Engineer: The target is a dinitrogenase iron-molybdenum cofactor biosynthesis domain-containing protein from Desulfosarcina: MTKIAIPTFRKRVSPVFDTCKHMLVINCKNGSEVGRESIFLDNMTLNERCRIIENLGVTVIICGGISEAFGKILKCVKIELTNGIAGEVEDVLSAYLDGCLDTPKFYMPGFNPNGERK

The starting nanobody, numbered sequentially along its chain, is: QVQLVESGGGSVQAGGSLRLSCAASGSSLSDYLNAWFRQAPGKGREGVAVIGRLTYYTDAVKGRFTISQDNAKNTLYLQMNSLKPEDTAMYYCAARDLEYRRINPFDAEYYDYWGQGTQVTVSS

Predicted complex (target, then binder):
Amino acid sequence: MTKIAIPTFRKRVSPVFDTCKHMLVINCKNGSEVGRESIFLDNMTLNERCRIIENLGVTVIICGGISEAFGKILKCVKIELTNGIAGEVEDVLSAYLDGCLDTPKFYMPGFNPNGERK
Amino acid sequence: QVQLVESGGGSVQAGGSLRLSCAASGSSLSDYLNAWFRQAPGKGREGVAVIGRLTYYTDAVKGRFTISQDNAKNTLYLQMNSLKPEDTAMYYCAARDLEYRRINPFDAEYYDYWGQGTQVTVSS
């Protein structure tokens, strides 16, 4: 069972994780979505956001922009973090499940994912 | 294990069209991420198109080529329109398990099953 968290703004991946109001959590088993829930994050500190993510059992985060400070906080838990992603949430989720998320069509404008693109 | 056999290659003048087919046996294509690759003389294998829940194309073929899959026939297709001499290559059908993540889907290294190839030659 894999739990994936995606910060959202309307139907798209949120451009900023630190202050987003909504986060979608998707439960996946054997490469298929088996459930989902929306989490309201408004008025939470970065530490509170991290605690909720940990308590939900999230193991994967797919997000757009994230501060260095929040990235460091999230390093303290066992989470696979993918940042710099843009697009419709459903397309981003589908591409993740395809193993194809690392393609330029999902990069935020001007984003350079830490070195080599293959 | 899936076995893949390509067909539909041939010679065509620039601007022409071809449709490649890849018949699969032994397993259902629906259990894999499926792709077309190509290899021009003196070059490495390069990705062309990938199909899973979505379709993915390299910039070189986007808008000209269409990947599709018929699960009832267990067959993968590549419709190639507006062909150019630089599309001349051996074309390969490939498949991989969906367990890999955060990899370049156009990188041949991550595909486990391959056909023998079909030649496409585009003359000017």
């Amino acid at each position: 069972m894999t739990k994936i968290a995606i910060p959202t703004f309307r139907k798209r991946v949120s451009p900023v994780f630190d202050t987003c109001k909504h986060m979608l959590v998707i439960n996946c088993k054997n490469g298929s979505e088996v459930g989902r829930e929306s989490i309201f994050l408004d008025n939470m500190t970065l530490n509170e956001r991290c605690r909720i993510i940990e308590n939900l059992g999230v193991t994967v985060i797919i997000c757009g922009g994230i501060s260095e400070a929040f990235g460091k906080i999230l390093k303290c838990v066992k989470i696979e973090l993918t940042n710099g992603i843009a697009g419709e949430v459903e397309d981003v989720l589908s591409a993740y499940l395809d193993g194809c998320l690392d393609t330029p069509k999902f990069y935020m404008p001007g984003f350079n994912p830490n070195g080599e693109r293959k | 294990q899936v076995q893949l056999v390509e067909s539909g290659g041939g010679s065509v003048q620039a601007g022409g069209s071809l449709r490649l087919s890849c018949a699969a046996s032994g397993s259902s294509l629906s259990d894999y991420l499926n792709a077309w690759f190509r290899q021009a003389p003196g070059k490495g294998r390069e990705g062309v198109a990938v199909i899973g829940r979505l379709t993915y194309y390299t910039d070189a073929v986007k808008g000209r080529f269409t990947i599709s899959q018929d699960n009832a026939k267990n067959t993968l297709y590549l419709q190639m329109n507006s062909l150019k001499p630089e599309d001349t290559a051996m074309y390969y059908c490939a498949a991989r398990d969906l367990e890999y993540r955060r990899i370049n889907p156009f990188d041949a290294e991550y595909y486990d099953y391959w056909g023998q190839g079909t030649q496409v030659t585009v003359s000017s």

Analyst: All structures and binding outcomes here are predictions from modeled complexes, not measurements.

Engineer: What does Leu33Val + Glu99Thr + Ile103Phe do?

Analyst: In the binder, Leu33 of CDR1 rests on target Asp98 and Cys100. In CDR3, Glu99 has no stable contact, and Ile103 grazes target Gly99 and Asp102. The combination is predicted to be helpful and becomes the baseline. Val33 still meets target Asp98, Thr99 skims target Tyr96 through Gly99, and Phe103 settles against target Gly99. Removing a negative charge near target Asp98 may contribute, but no single edit can take the credit.

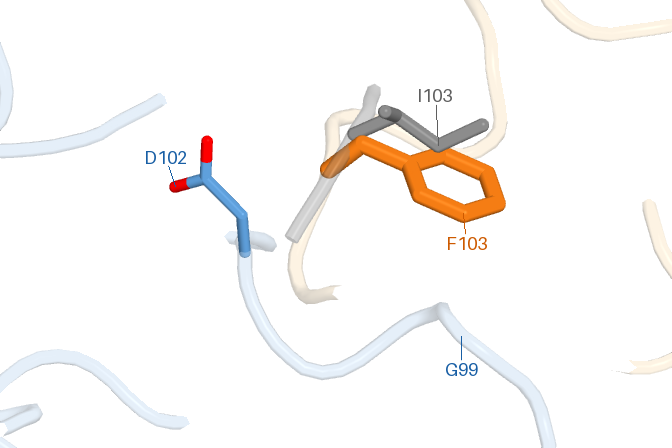
Ile103Phe is shown with the old side chain in gray, the new one in orange, and target Gly99 and Asp102 in blue. The close-ups each come from a single predicted structure, whose polar contacts are dashed; the discussion ignores those that don't recur across predictions.

Engineer: What about Tyr56His in CDR2?

Analyst: Tyr56 lies against target Ala95, Asp98 and Cys100, hydrogen bonding to the aspartate. This candidate is a far poorer predicted binder, so the baseline stands. His56 keeps target Cys100 and hydrogen bonds to target Lys105, but loses the other partners. Its smaller, more polar ring probably suits this partly nonpolar patch less well.

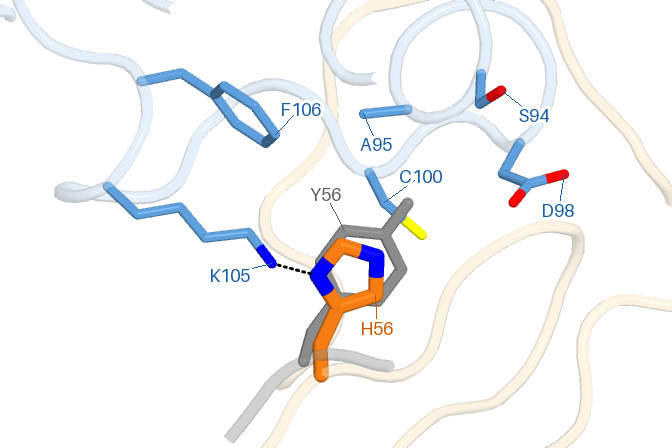
Tyr56His is shown among target Ala95, Asp98, Cys100 and Lys105.

Engineer: And Gly52Asp, in the same loop?

Analyst: Gly52 only brushes target Asp98. The edit is expected to hurt badly and is dropped. No reliable bound arrangement emerges, so the cause is uncertain, but a side chain may crowd this spot, and a carboxylate could also repel target Asp98.

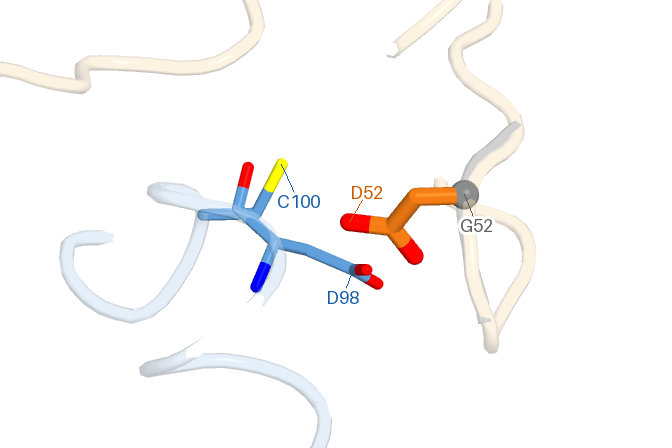
Gly52Asp is overlaid on the baseline pose beside target Asp98 and Cys100.

Engineer: How does Val33Ala + Leu54His + Tyr56Phe fare?

Analyst: Val33 touches target Asp98, and Tyr56 covers target Ala95, Asp98 and Cys100. Leu54, in CDR2, lies along the target helix at Asp91, Ser94 and Ala95, its backbone hydrogen bonded to target Asp98. Together the edits are predicted to weaken binding greatly, and none is kept. The binder's placement is too uncertain to read contacts from or to assign blame.

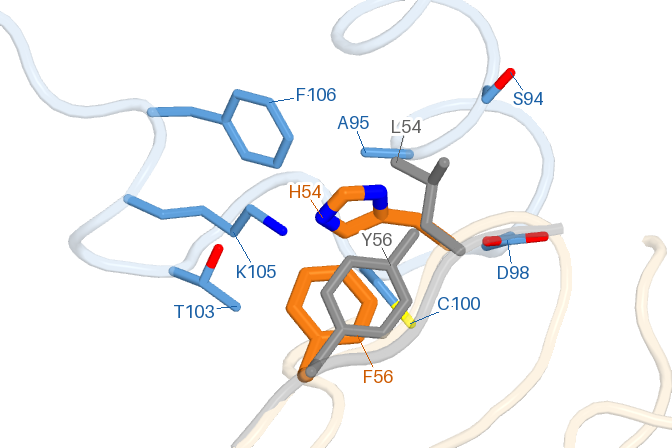
Leu54His + Tyr56Phe is overlaid on the baseline pose near target Ser94, Ala95, Asp98 and Cys100.

Engineer: What happens with Phe103Gly?

Analyst: Phe103 sits against target Gly99. Removing its side chain is predicted to be harmless, though without a gain the baseline keeps phenylalanine. Gly103 makes only glancing contact with target Gly99 and Asp102, which suggests the ring is not essential to the earlier improvement.

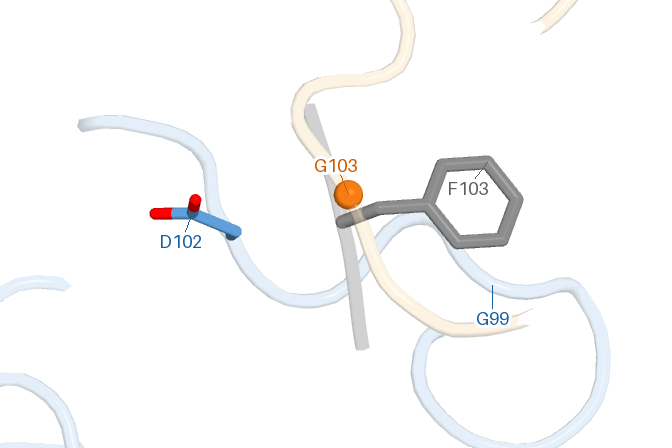
Phe103Gly is shown beside target Gly99 and Asp102.

Engineer: And Leu54Ala?

Analyst: Leu54 covers target Asp91, Ser94 and Ala95. Shortening it is expected to hurt severely, so leucine stays. Ala54 preserves the backbone hydrogen bond to target Asp98, but its helix packing disappears and the binder shifts. Leucine's nonpolar bulk probably helps seat CDR2.

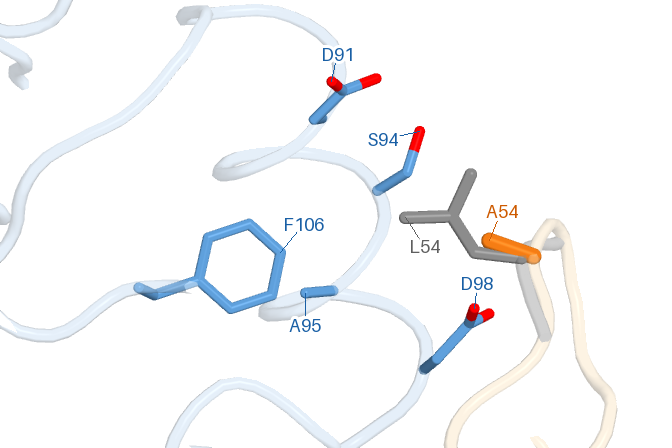
Leu54Ala is shown with target Asp91, Ser94, Ala95 and Asp98.

Engineer: What comes of Arg53Thr + Tyr100Ser + Pro105Ile?

Analyst: Arg53, in CDR2, stretches across target Ser94, Leu97 and Asp98, forming a salt bridge with the aspartate and a hydrogen bond to the target's Gly31 backbone. In CDR3, Tyr100 contacts target Cys28, Gly31, Tyr96 and Leu97, while Pro105 rests on target Cys100 and Thr103. The candidate is a much poorer predicted binder and is set aside.

Thr53 still hydrogen bonds to target Asp98 but loses the salt bridge and the reach to target Gly31 and Leu97. Ser100 retains only target Tyr96, Ile105 keeps proline's partners, and binder Leu54 loosens its hold. Losing the long, charged arginine is a plausible cause, though it is not isolated here.

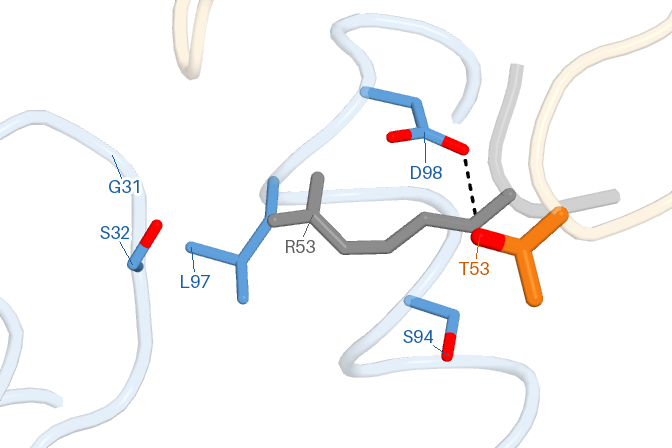
Arg53Thr is shown with target Gly31, Ser94, Leu97 and Asp98.

Engineer: What about Leu98Arg in CDR3?

Analyst: Binder Leu98 just grazes target Leu97. The edit is predicted to strengthen binding and joins the baseline. Arg98 lies against target Asp98 and forms a salt bridge, while binder Tyr100 picks up target Thr2. Binder Leu54 and Tyr56 lose their hydrogen bonds to target Asp98, and Tyr56 leaves target Ala95, but the added charge attraction seems to outweigh that.

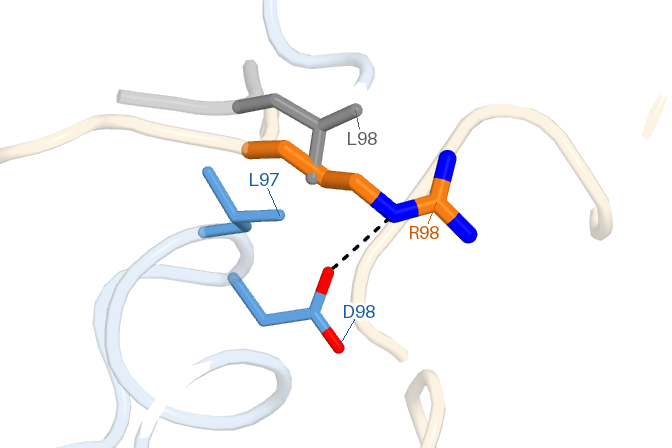
Leu98Arg is shown beside target Leu97 and Asp98.

Engineer: How does Tyr100Pro compare?

Analyst: Tyr100 now touches target Thr2, Gly31, Tyr96 and Leu97, with a hydrogen bond to the glycine's backbone. Predicted binding is essentially unchanged, and tyrosine stays. Pro100 holds only target Tyr96 and Leu97, but binder Arg101 and Arg102 gain hydrogen bonds to the backbones of target Tyr96 and Asn83, respectively, and Phe103 regains target Gly99. These gains may offset the lost ring.

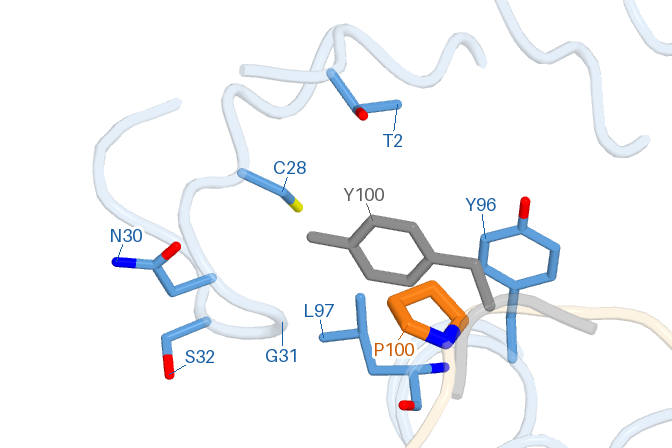
Tyr100Pro is shown among target Thr2, Gly31, Tyr96 and Leu97.

Engineer: And Thr55Pro in CDR2?

Analyst: Thr55 has only a faint contact with target Lys105. The edit is predicted to be harmful and is not adopted. Pro55 has the same faint contact, but others rearrange: despite some new packing, binder Leu54 leaves target Ser94 and Phe103 loses a backbone hydrogen bond to target Asp102. Proline's restricted backbone may distort the loop, though the local contacts do not explain the result.

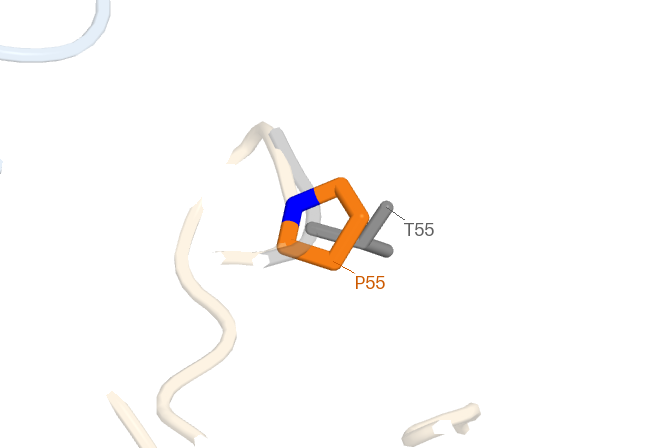
Thr55Pro is shown with no target residue near enough to draw.

Engineer: What does Arg101Gly do in CDR3?

Analyst: Arg101 scarcely reaches target Gly99. This candidate is a better predicted binder and becomes the baseline. The Gly101 backbone hydrogen bonds to that of target Tyr96, and binder Arg102 bonds to the target's Asn83 backbone. Phe103 gains contact with target Gly99 and a backbone pairing with target Leu101, although binder Arg98 loses some packing. Glycine's flexibility probably lets the loop fit more closely.

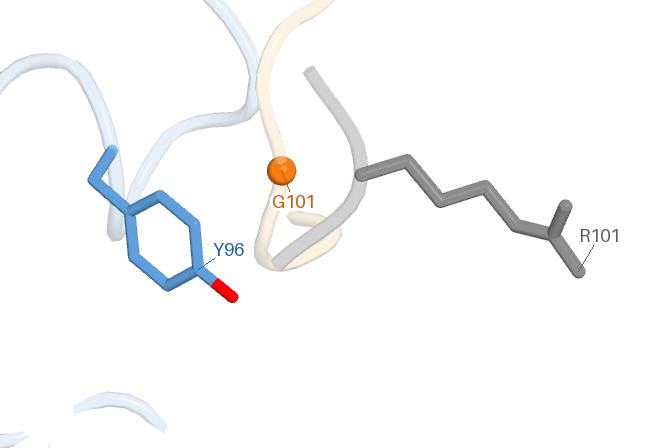
Arg101Gly is shown next to target Tyr96.

Engineer: What about Gly52Lys?

Analyst: Gly52 still lightly touches target Asp98. Lysine is predicted to weaken binding sharply, so glycine remains. Lys52 presses against that aspartate, while binder Val33 loses contact with it and binder Arg98 loses its salt bridge. Since both charges fare badly at position 52, limited room is the likelier problem.

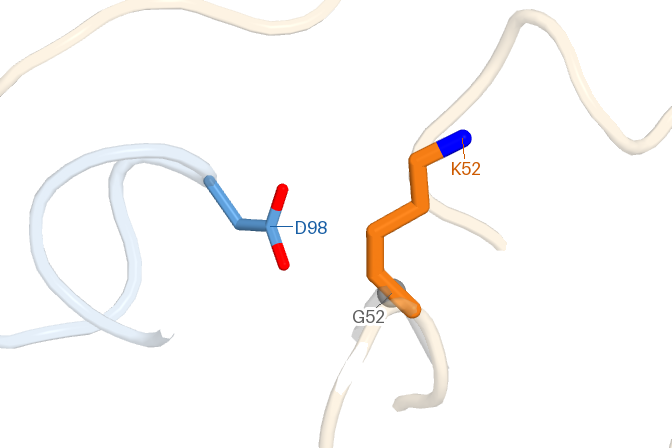
Gly52Lys is shown beside target Asp98.

Engineer: And Tyr56Phe by itself?

Analyst: In this baseline, Tyr56 leans on target Cys100, Thr103 and Lys105. The edit is expected to be neutral and is not carried forward. Phe56 contacts target Cys100 and Phe106. The hydroxyl appears dispensable here, and the histidine result, on an earlier baseline, suggests that the larger, less polar ring is what matters.

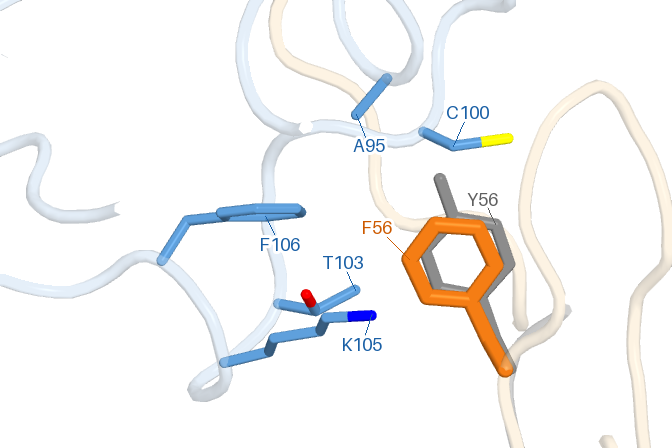
Tyr56Phe is shown among target Cys100, Thr103, Lys105 and Phe106.

Engineer: How does Arg98Lys fare?

Analyst: Binder Arg98 forms a salt bridge with target Asp98. The swap is predicted to be harmless but no better, so arginine stays. Lys98 only skims target Leu97 and Asp98. A nearby positive charge may therefore be enough, even without a well-formed salt bridge.

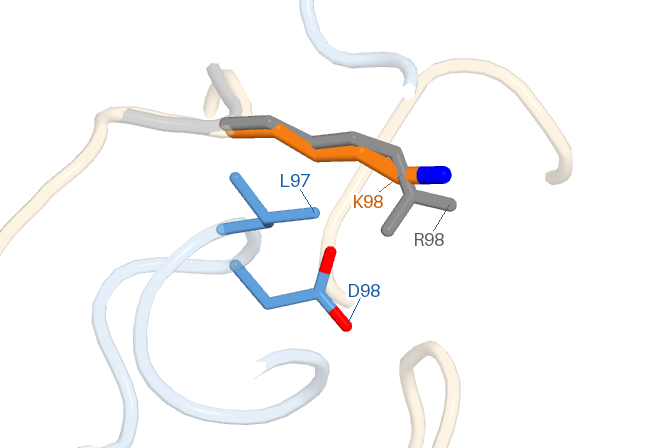
Arg98Lys is shown with target Leu97 and Asp98.

Engineer: What happens with Arg53Val + Phe103Tyr + Pro105His?

Analyst: Arg53 spans target Gly31, Ser94, Leu97 and Asp98. Phe103 touches target Gly99 and pairs backbones with target Leu101 and Asp102, while Pro105 meets target Cys100 and Thr103. The combination is predicted to be very harmful, leaving the baseline as it is. It yields no trustworthy pose. Arg53 is again a suspect, since valine lacks its charge and reach, but the other edits could also be responsible.

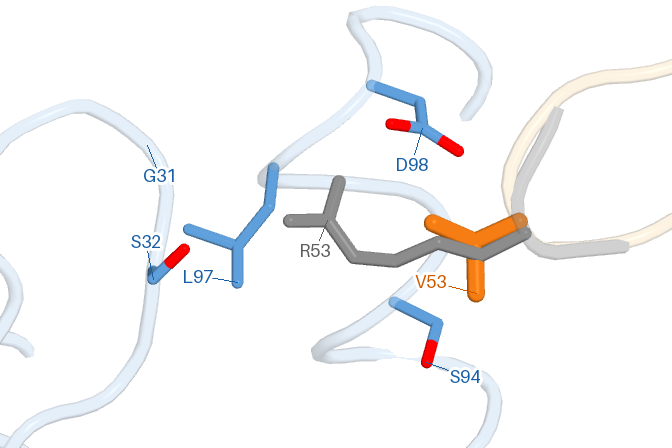
Arg53Val is overlaid on the baseline pose near target Gly31, Ser94, Leu97 and Asp98.

Engineer: And Arg96Ser in CDR3?

Analyst: Binder Arg96 hydrogen bonds to the backbone of target Asp98 and Gly99. The edit is expected to hurt and is left out. Ser96 makes no lasting contact, probably because it is too short. Binder Tyr110 picks up those target residues, and Phe103 trades its backbone bond with target Leu101 for one with target Gly99, apparently without making up the loss.

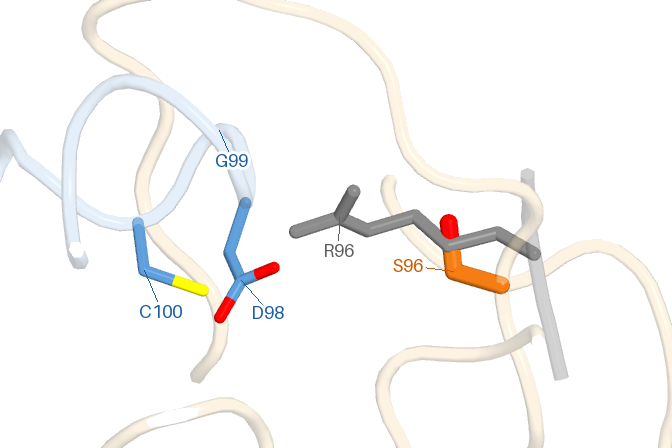
Arg96Ser is shown with target Asp98, Gly99 and Cys100.

Engineer: Which design is best overall?

Analyst: The baseline carrying Leu33Val + Leu98Arg + Glu99Thr + Arg101Gly + Ile103Phe is a far better predicted binder than the start, with a confidently modeled interface: QVQLVESGGGSVQAGGSLRLSCAASGSSLSDYVNAWFRQAPGKGREGVAVIGRLTYYTDAVKGRFTISQDNAKNTLYLQMNSLKPEDTAMYYCAARDRTYGRFNPFDAEYYDYWGQGTQVTVSS

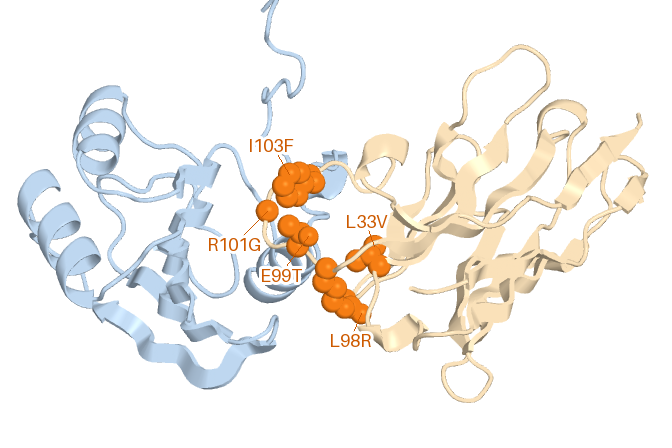
The final complex is shown with the target in pale blue, the binder in pale orange, and side chains that differ from the start as orange spheres.

Engineer: What does this target want from a binder?

Analyst: The predictions favor surrounding target Asp98 with positive charge and hydrogen bond donors. On the binder, that means arginine or lysine at 98, Arg96 reaching the target backbone, and probably Arg53, though it is never edited alone. In CDR2 they favor leucine's bulk at 54 against the target helix, and tyrosine or phenylalanine at 56 over target Cys100.

Further along CDR3, backbone fit appears to count for more than large side chains. Binder Thr99, Gly101 and Phe103 pair with the target backbone, glycine is preferred to arginine at 101, and the ring at either 100 or 103 can be spared. Binder Val33, Arg102 and Pro105 add contacts whose separate value is unknown.

The predictions argue against adding a side chain at binder position 52, at least a charged one, and against alanine at 54, proline at 55, histidine at 56 or serine at 96.